Q: The surface to be covered is a mostly helical patch, with an adjoining loop, on a DUF6221 family protein from Nocardia. The binder is a 66-residue minibinder.

Target: MTIEEFIEARIAEDEDIAAGAEQGPRRDWAEDYGREFLVVSRVEAGIPVCDVRSTAESQHIARHDPARELRSAAAWRRVMEFGAALISASQQIEFEDTVLLPIAAIWFGHPDYDRSWAADGGGSAI

Starting binder: MIEKLFEELETASEERKKEIAEEILDLLYENGKILEYQYNRLMEAVENNEIKDEFDYAARYFYYRR

Computed backbone of the complex, before any changes:
């Protein structure tokens, strides 16, 4: 599996998950100002989405609602399209080094992630 | 060292250029300048003549980058 194929598959999975949640009734998330540790939907008068255990968790979750994740996926697709349009081998190699390798690391925990994409700790020659 | 290999690369025959390129890649990998994925991709590109005119630029990018 190429690094491009890996990243494209991960984007498609994230997009599919976010699209499913975006079509549901409890989309468009916010923190509930009247109830601690609650993430609510703004679509139907603050219908609860989830309870968490800290303000940091509710803020993080609310900030990453399905629409936001769909925009993130679209942005990564534009980046992938730029790379696919490069015609020079050296430009492709530089793009892989500076863009694709760091992006793939978003999913370093995925079973298809290739360990050869990871930095070896800086001193592992031989 | 690798600088001498870069100099030799400029004037070598096509067959010798390939050998020098492979030696440069080995040294870049041994010195932590490229990752295993980058080594494998560059080595394949050299072996298949897919990067030939651009190899000097690409190898110097990794040698000097930061």
């Amino acid at each position: 599996m190429t690094i491009e194929e890996f990243i494209e598959a991960r984007i498609a999975e994230d997009e599919d998950i976010a699209a499913g949640a975006e079509q549901g009734p409890r989309r468009d998330w916010a923190e509930d100002y009247g109830r601690e540790f609650l993430v609510v939907s703004r679509v139907e008068a603050g219908i609860p989405v989830c309870d968490v255990r800290s303000t940091a968790e509710s803020q993080h979750i609310a900030r990453h609602d399905p629409a936001r994740e769909l925009r993130s996926a679209a942005a990564w697709r534009r980046v992938m399209e730029f790379g696919a349009a490069l015609i020079s081998a050296s430009q492709q190699i530089e793009f892989e080094d500076t863009v694709l390798l760091p992006i793939a690391a978003i999913w370093f925990g995925h079973p298809d992630y290739d360990r050869s994409w990871a930095a070896d700790g800086g001193g592992s020659a031989i | 060292m690798i600088e001498k290999l870069f100099e030799e690369l400029e004037t070598a025959s096509e067959e010798r250029k390939k050998e020098i390129a492979e030696e440069i890649l080995d040294l870049l990998y041994e010195n932590g300048k490229i990752l295993e994925y980058q080594y494998n991709r560059l080595m394949e590109a050299v072996e298949n003549n897919e990067i030939k005119d651009e190899f000097d630029y690409a190898a110097r990018y990794f040698y000097y980058r930061r």

What kind of evidence is there?

A: Every structure and binding outcome here is computed, not measured.

Q: Would the binder mutations N31E/A58I make binding weaker or stronger?

A: Far stronger, by prediction, so this becomes the working design. The start has no reliable pose, whereas Ile58 in helix 4 now rests against target Ser90 and Ile93. Glu31 in helix 2 makes no lasting contact. The larger hydrophobic side chain plausibly anchors the helix, though the two mutations are not separated.

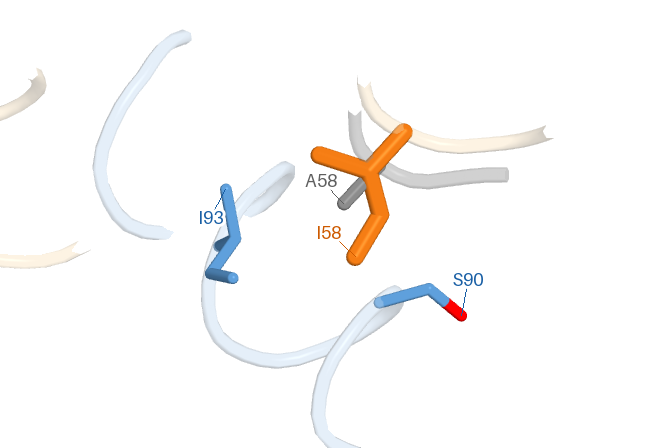
A58I beside target Ser90 and Ile93, with the old side chain gray, the new one orange and target residues blue. These views use one predicted model apiece and draw its polar contacts as dashes; only those that persist from model to model count as bonds in the text.

Q: With N40D/E54H added, would binding stay the same?

A: No, it is predicted to fall sharply. Glu54 in helix 4 hydrogen-bonds to target Ser90 and the backbone of Ala89 and Ser90; histidine keeps none of this. Binder residues 36 and 37 also lose contacts with target Ser116. Position 40 in helix 3 stays off the interface, making E54H the likelier cause.

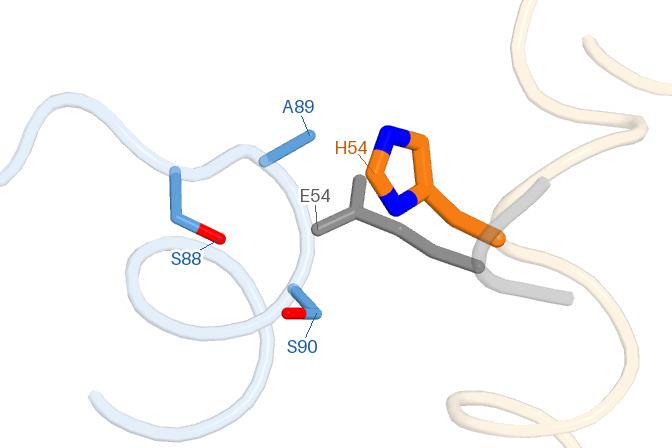
E54H with target Ser88, Ala89 and Ser90.

Q: Is R65K predicted to be the better binder?

A: No, it is comparable, and Arg65 stays. Either side chain at this loop position forms a salt bridge with target Asp97, so the positive charge appears to be enough.

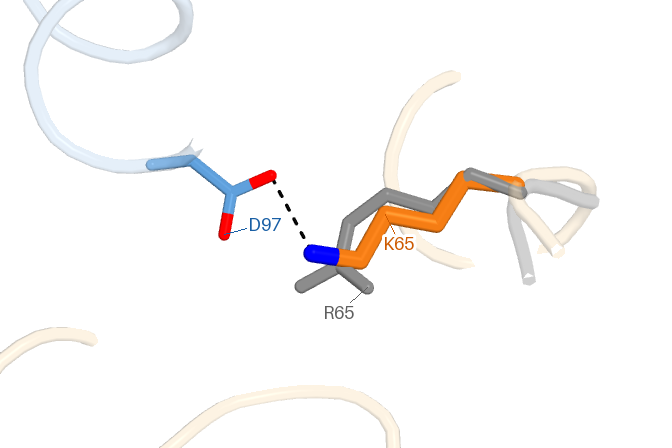
R65K with target Asp97.

Q: Tell me whether L35F affects binding.

A: It seems to: predicted binding weakens. Like leucine, phenylalanine in this binder loop touches target Leu101, Ala118 and Ala119, but binder Glu54 loses its hydrogen bond to target Ala89. The bulkier ring may shift the binder without adding a partner.

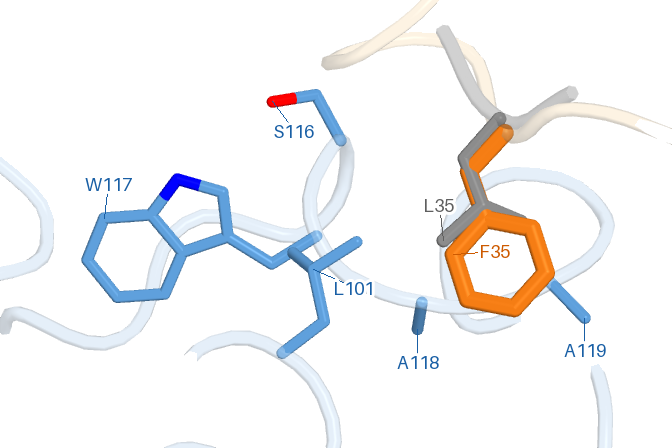
L35F with target Leu101 and Ser116 through Ala119.

Q: Does Y37M/R41L/E54I/F62R make a better or a worse binder?

A: A far worse one in the model, with no dependable pose. Tyr37 in helix 3 normally lies against target Leu101, Ser116 and Trp117, and Arg41 pairs with target Glu96. In helix 4, the Glu54 carboxylate goes, as does the Phe62 ring against target Ile93 and Asp97. Any of these losses could matter.

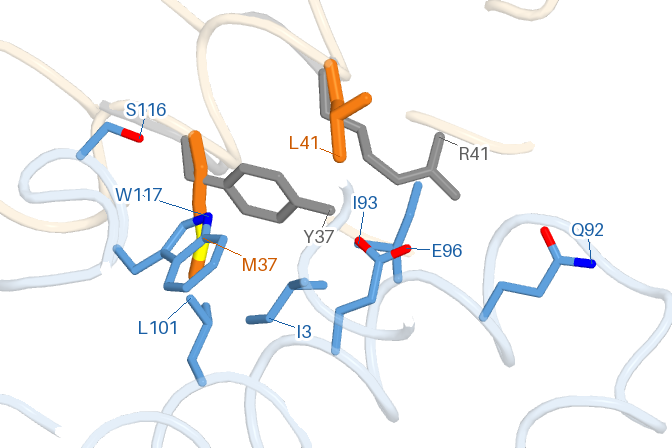
Y37M and R41L laid onto the earlier pose, near target Glu96, Leu101 and Trp117.

Q: Does L35V help or hurt?

A: It is predicted to help, and joins the working design. Valine keeps target Ala118 and Ala119 and trades Leu101 for Trp117, although binder Glu54 loses a hydrogen bond to target Ser90. A compact hydrophobic side chain probably fits this spot better than leucine or phenylalanine.

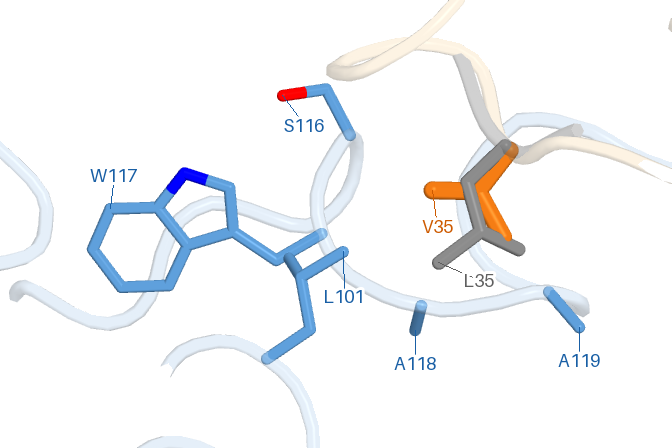
L35V with target Leu101 and Ser116 through Ala119.

Q: Would E54L/I58V/Y61V/R65H bind more weakly or more strongly?

A: Much more weakly, the model suggests, and no clear pose remains. Leucine cannot make Glu54's hydrogen bonds, now to target Ser88 and Ser90, and valine shortens the side chain facing target Ile93. Tyr61's hydrogen bond and Arg65's salt bridge, both to target Asp97, go too, so blame cannot be divided.

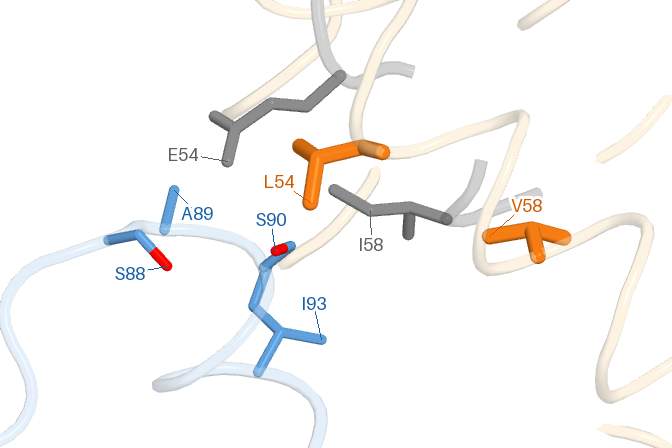
E54L and I58V with target Ser88, Ala89, Ser90 and Ile93.

Q: If E54F/Y57H were the only difference, would binding hold?

A: No, a large drop is predicted, with the pose unresolved. Phenylalanine cannot accept Glu54's hydrogen bonds. Tyr57, also in helix 4, lies on target Ser90 and Glu94 and hydrogen-bonds to the latter, which the shorter histidine may fail to reach.

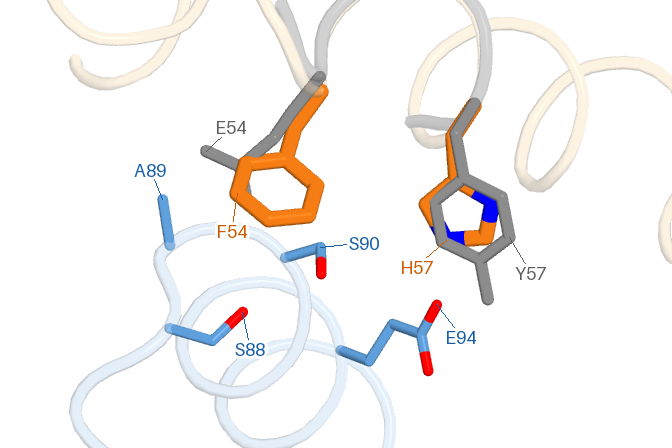
Y57H and E54F laid onto the earlier pose, near target Ser88, Ala89, Ser90 and Glu94.

Q: Is Y29H/Y37H/L42F/F62A predicted to bind better?

A: No, far worse, without a convincing pose. Tyr29 in helix 2 has no stable contact to lose. Leu42 in helix 3 and Phe62 both touch target Ile93, so enlarging one and truncating the other may spoil that fit, while Tyr37 also gives way to a smaller, more polar ring.

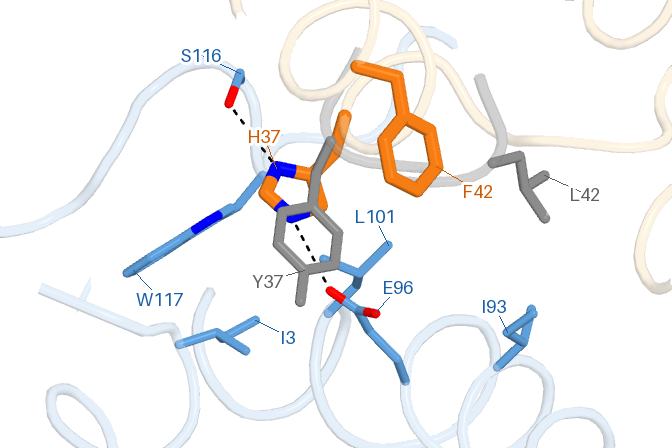
Y37H and L42F near target Ile93, Leu101 and Trp117.

Q: Does V35L/E54D affect binding?

A: Yes, computed binding weakens. Leucine keeps only target Ala119 of valine's partners. The shorter aspartate hydrogen-bonds to target Ser90 but lets go of Ser88 and Ala89, and other contacts rearrange. Leucine has already ranked below valine, so aspartate's share is unclear.

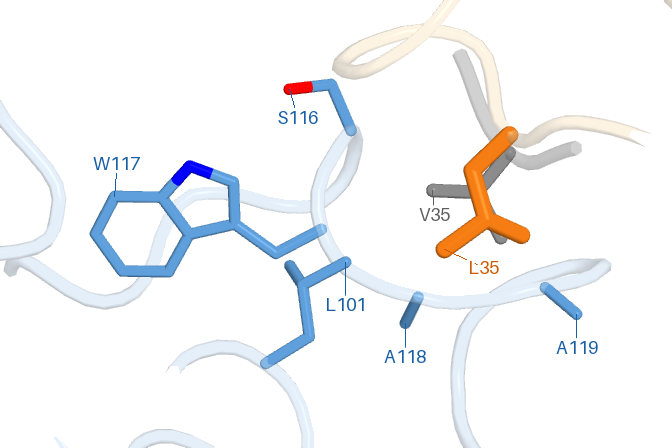
V35L with target Leu101 and Ser116 through Ala119.

Q: Is the binder better or worse with Y29M/Y37G?

A: Much worse by prediction, with no settled pose. Since Tyr29 has no firm partner, Y37G is the stronger suspect. Glycine removes the ring against target Leu101 and Trp117, and may loosen the helix that presents a backbone hydrogen bond to target Ser116.

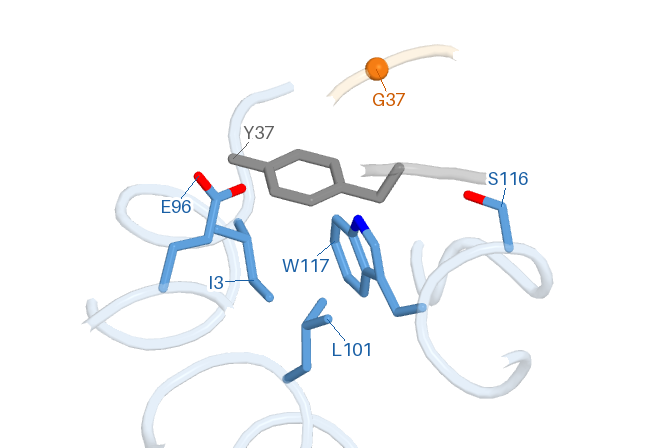
Y37G near target Leu101, Ser116 and Trp117.

Q: Does V35T/Y37R/R41F/E54Q help or hurt?

A: It hurts badly in the model, which finds no trustworthy pose. Polar and charged groups replace Val35 and Tyr37 beside target Trp117, phenylalanine cannot form Arg41's salt bridge with target Glu96, and glutamine lacks Glu54's charge. Their separate effects are unknown.

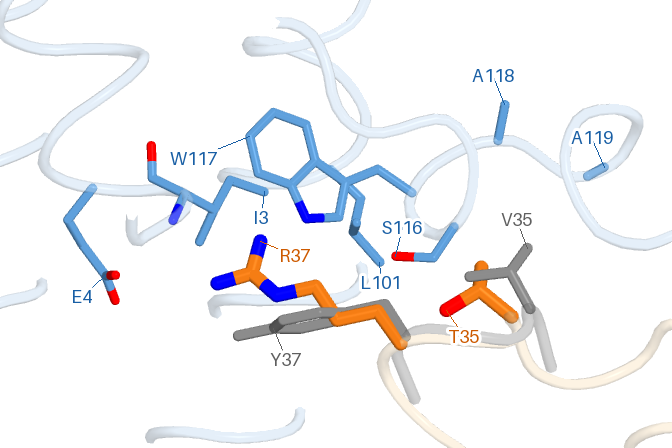
Y37R and V35T laid onto the earlier pose, near target Leu101 and Ser116 through Ala119.

Q: Would K52I bind more weakly or more strongly?

A: Probably neither; the prediction is roughly equal, and the working design keeps lysine. Neither residue at this helix 4 position engages the target.

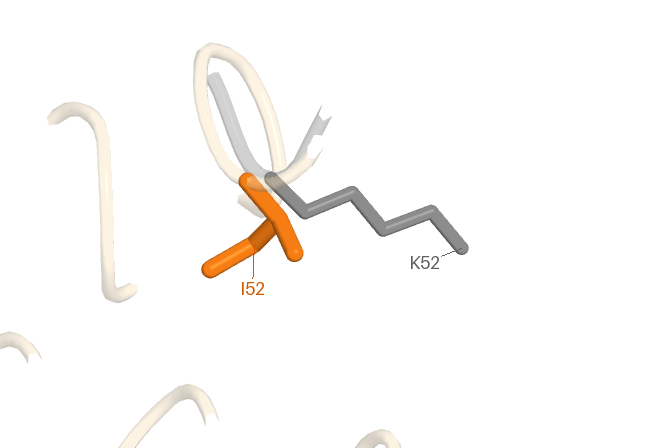
K52I, with no target residue close enough to be drawn.

Q: With E54H alone, would binding remain the same?

A: No, it is predicted to decrease. Histidine gives up the hydrogen bonds to target Ser88 and Ser90 and the contact with Ala89. This isolates position 54, where glutamate's carboxylate seems well suited to the target's hydroxyl and backbone groups.

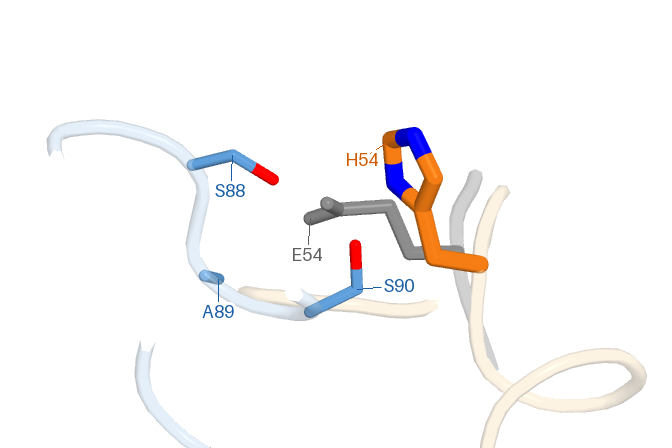
E54H with target Ser88, Ala89 and Ser90.

Q: Is Y29L/V35A/L42N/Y61F predicted to be the better binder?

A: No, it is far worse and lacks a credible pose. Alanine offers target Trp117 less surface, asparagine puts a polar group by target Ile93, and phenylalanine lacks the hydroxyl Tyr61 offers target Asp97. Position 29 has no contact at stake. No single cause can be assigned.

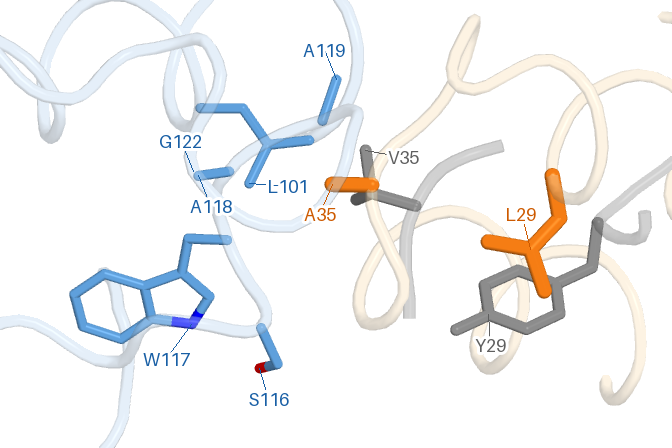
V35A and Y29L near target Leu101, Ser116 through Ala119, and Gly122.

Q: Tell me whether Y29I/Y61N affects binding.

A: It doesn't appear to in the prediction, and the working design stands. Position 29 remains unengaged, while Asn61 loses tyrosine's contacts with target Glu94 and Asp97. Binder Tyr57 loosens too, but Tyr37 gains target Ile3 and Glu96, and Arg41 hydrogen-bonds to target Gln92. Those gains may compensate, so Tyr61 looks replaceable.

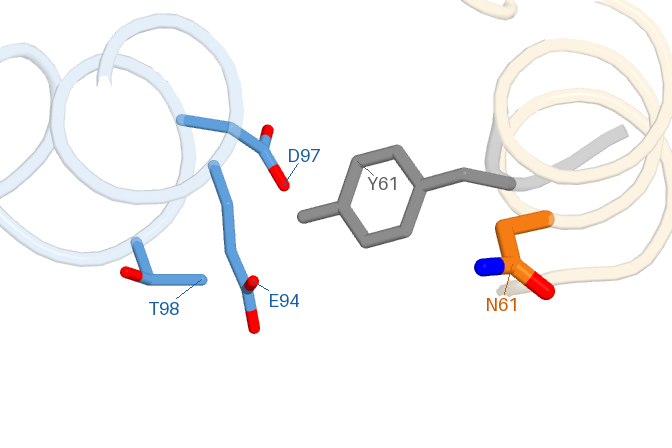
Y61N with target Glu94, Asp97 and Thr98.

Q: Does E36R/R41K/I51L/K52I make a better or a worse binder?

A: A better one by prediction, and it becomes the working design. In helix 3, Arg36 touches target Ser116 as glutamate did, and Lys41 keeps the salt bridge with target Glu96. Loop residue Leu51 only grazes target Ala89 and Ile93, and Ile52 stays clear. Binder Tyr29 gains a hydrogen bond to target Asp120 and Tyr37 one to Glu96, while Leu42 leaves target Ile93. Added positive charge in helix 3 may suit this acidic surface, but only K52I has been seen alone, and it changes little.

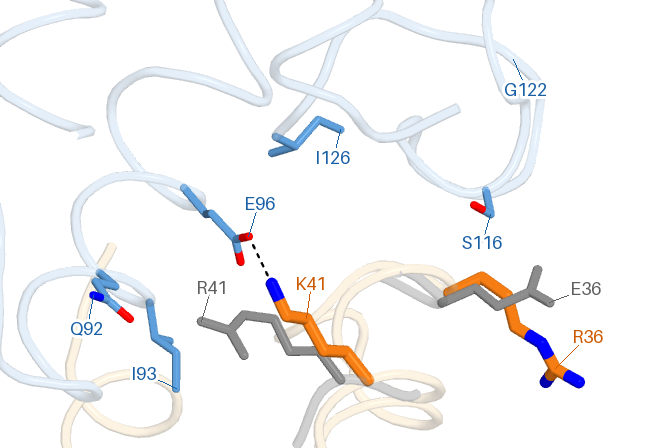
R41K and E36R near target Gln92, Ile93, Glu96 and Ser116.

Q: Which design is best overall?

A: That one, carrying N31E/L35V/E36R/R41K/I51L/K52I/A58I. It is predicted to bind far better than the start, with a confidently modelled interface.

Final binder: MIEKLFEELETASEERKKEIAEEILDLLYEEGKIVRYQYNKLMEAVENNELIDEFDYIARYFYYRR

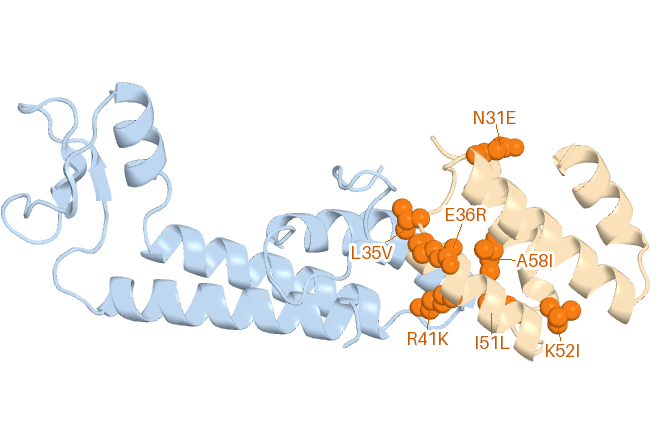
The final complex, with the target pale blue, the binder pale orange and side chains that differ from the start as orange spheres.

Q: What does this target want from a binder?

A: The predictions favor two hydrophobic anchors. Compact Val35 and aromatic Tyr37 cover the target's Leu101 and Trp117 region, while Ile58 and Phe62 meet target Ile93. Around them, they favor partners for the target's acids: positive side chains at binder positions 41 and 65 for Glu96 and Asp97, and hydrogen bonds from Tyr29 to Asp120, Tyr37 to Glu96, Tyr57 to Glu94, and Gln38 and the more dispensable Tyr61 to Asp97.

They also favor keeping binder Glu54. It is not among the final model's steady contacts, but every variant replacing it fares worse. The same holds for Tyr37, though it never changes alone. The things to avoid are bulk at position 35, histidine at 54, and removing several interface side chains at once.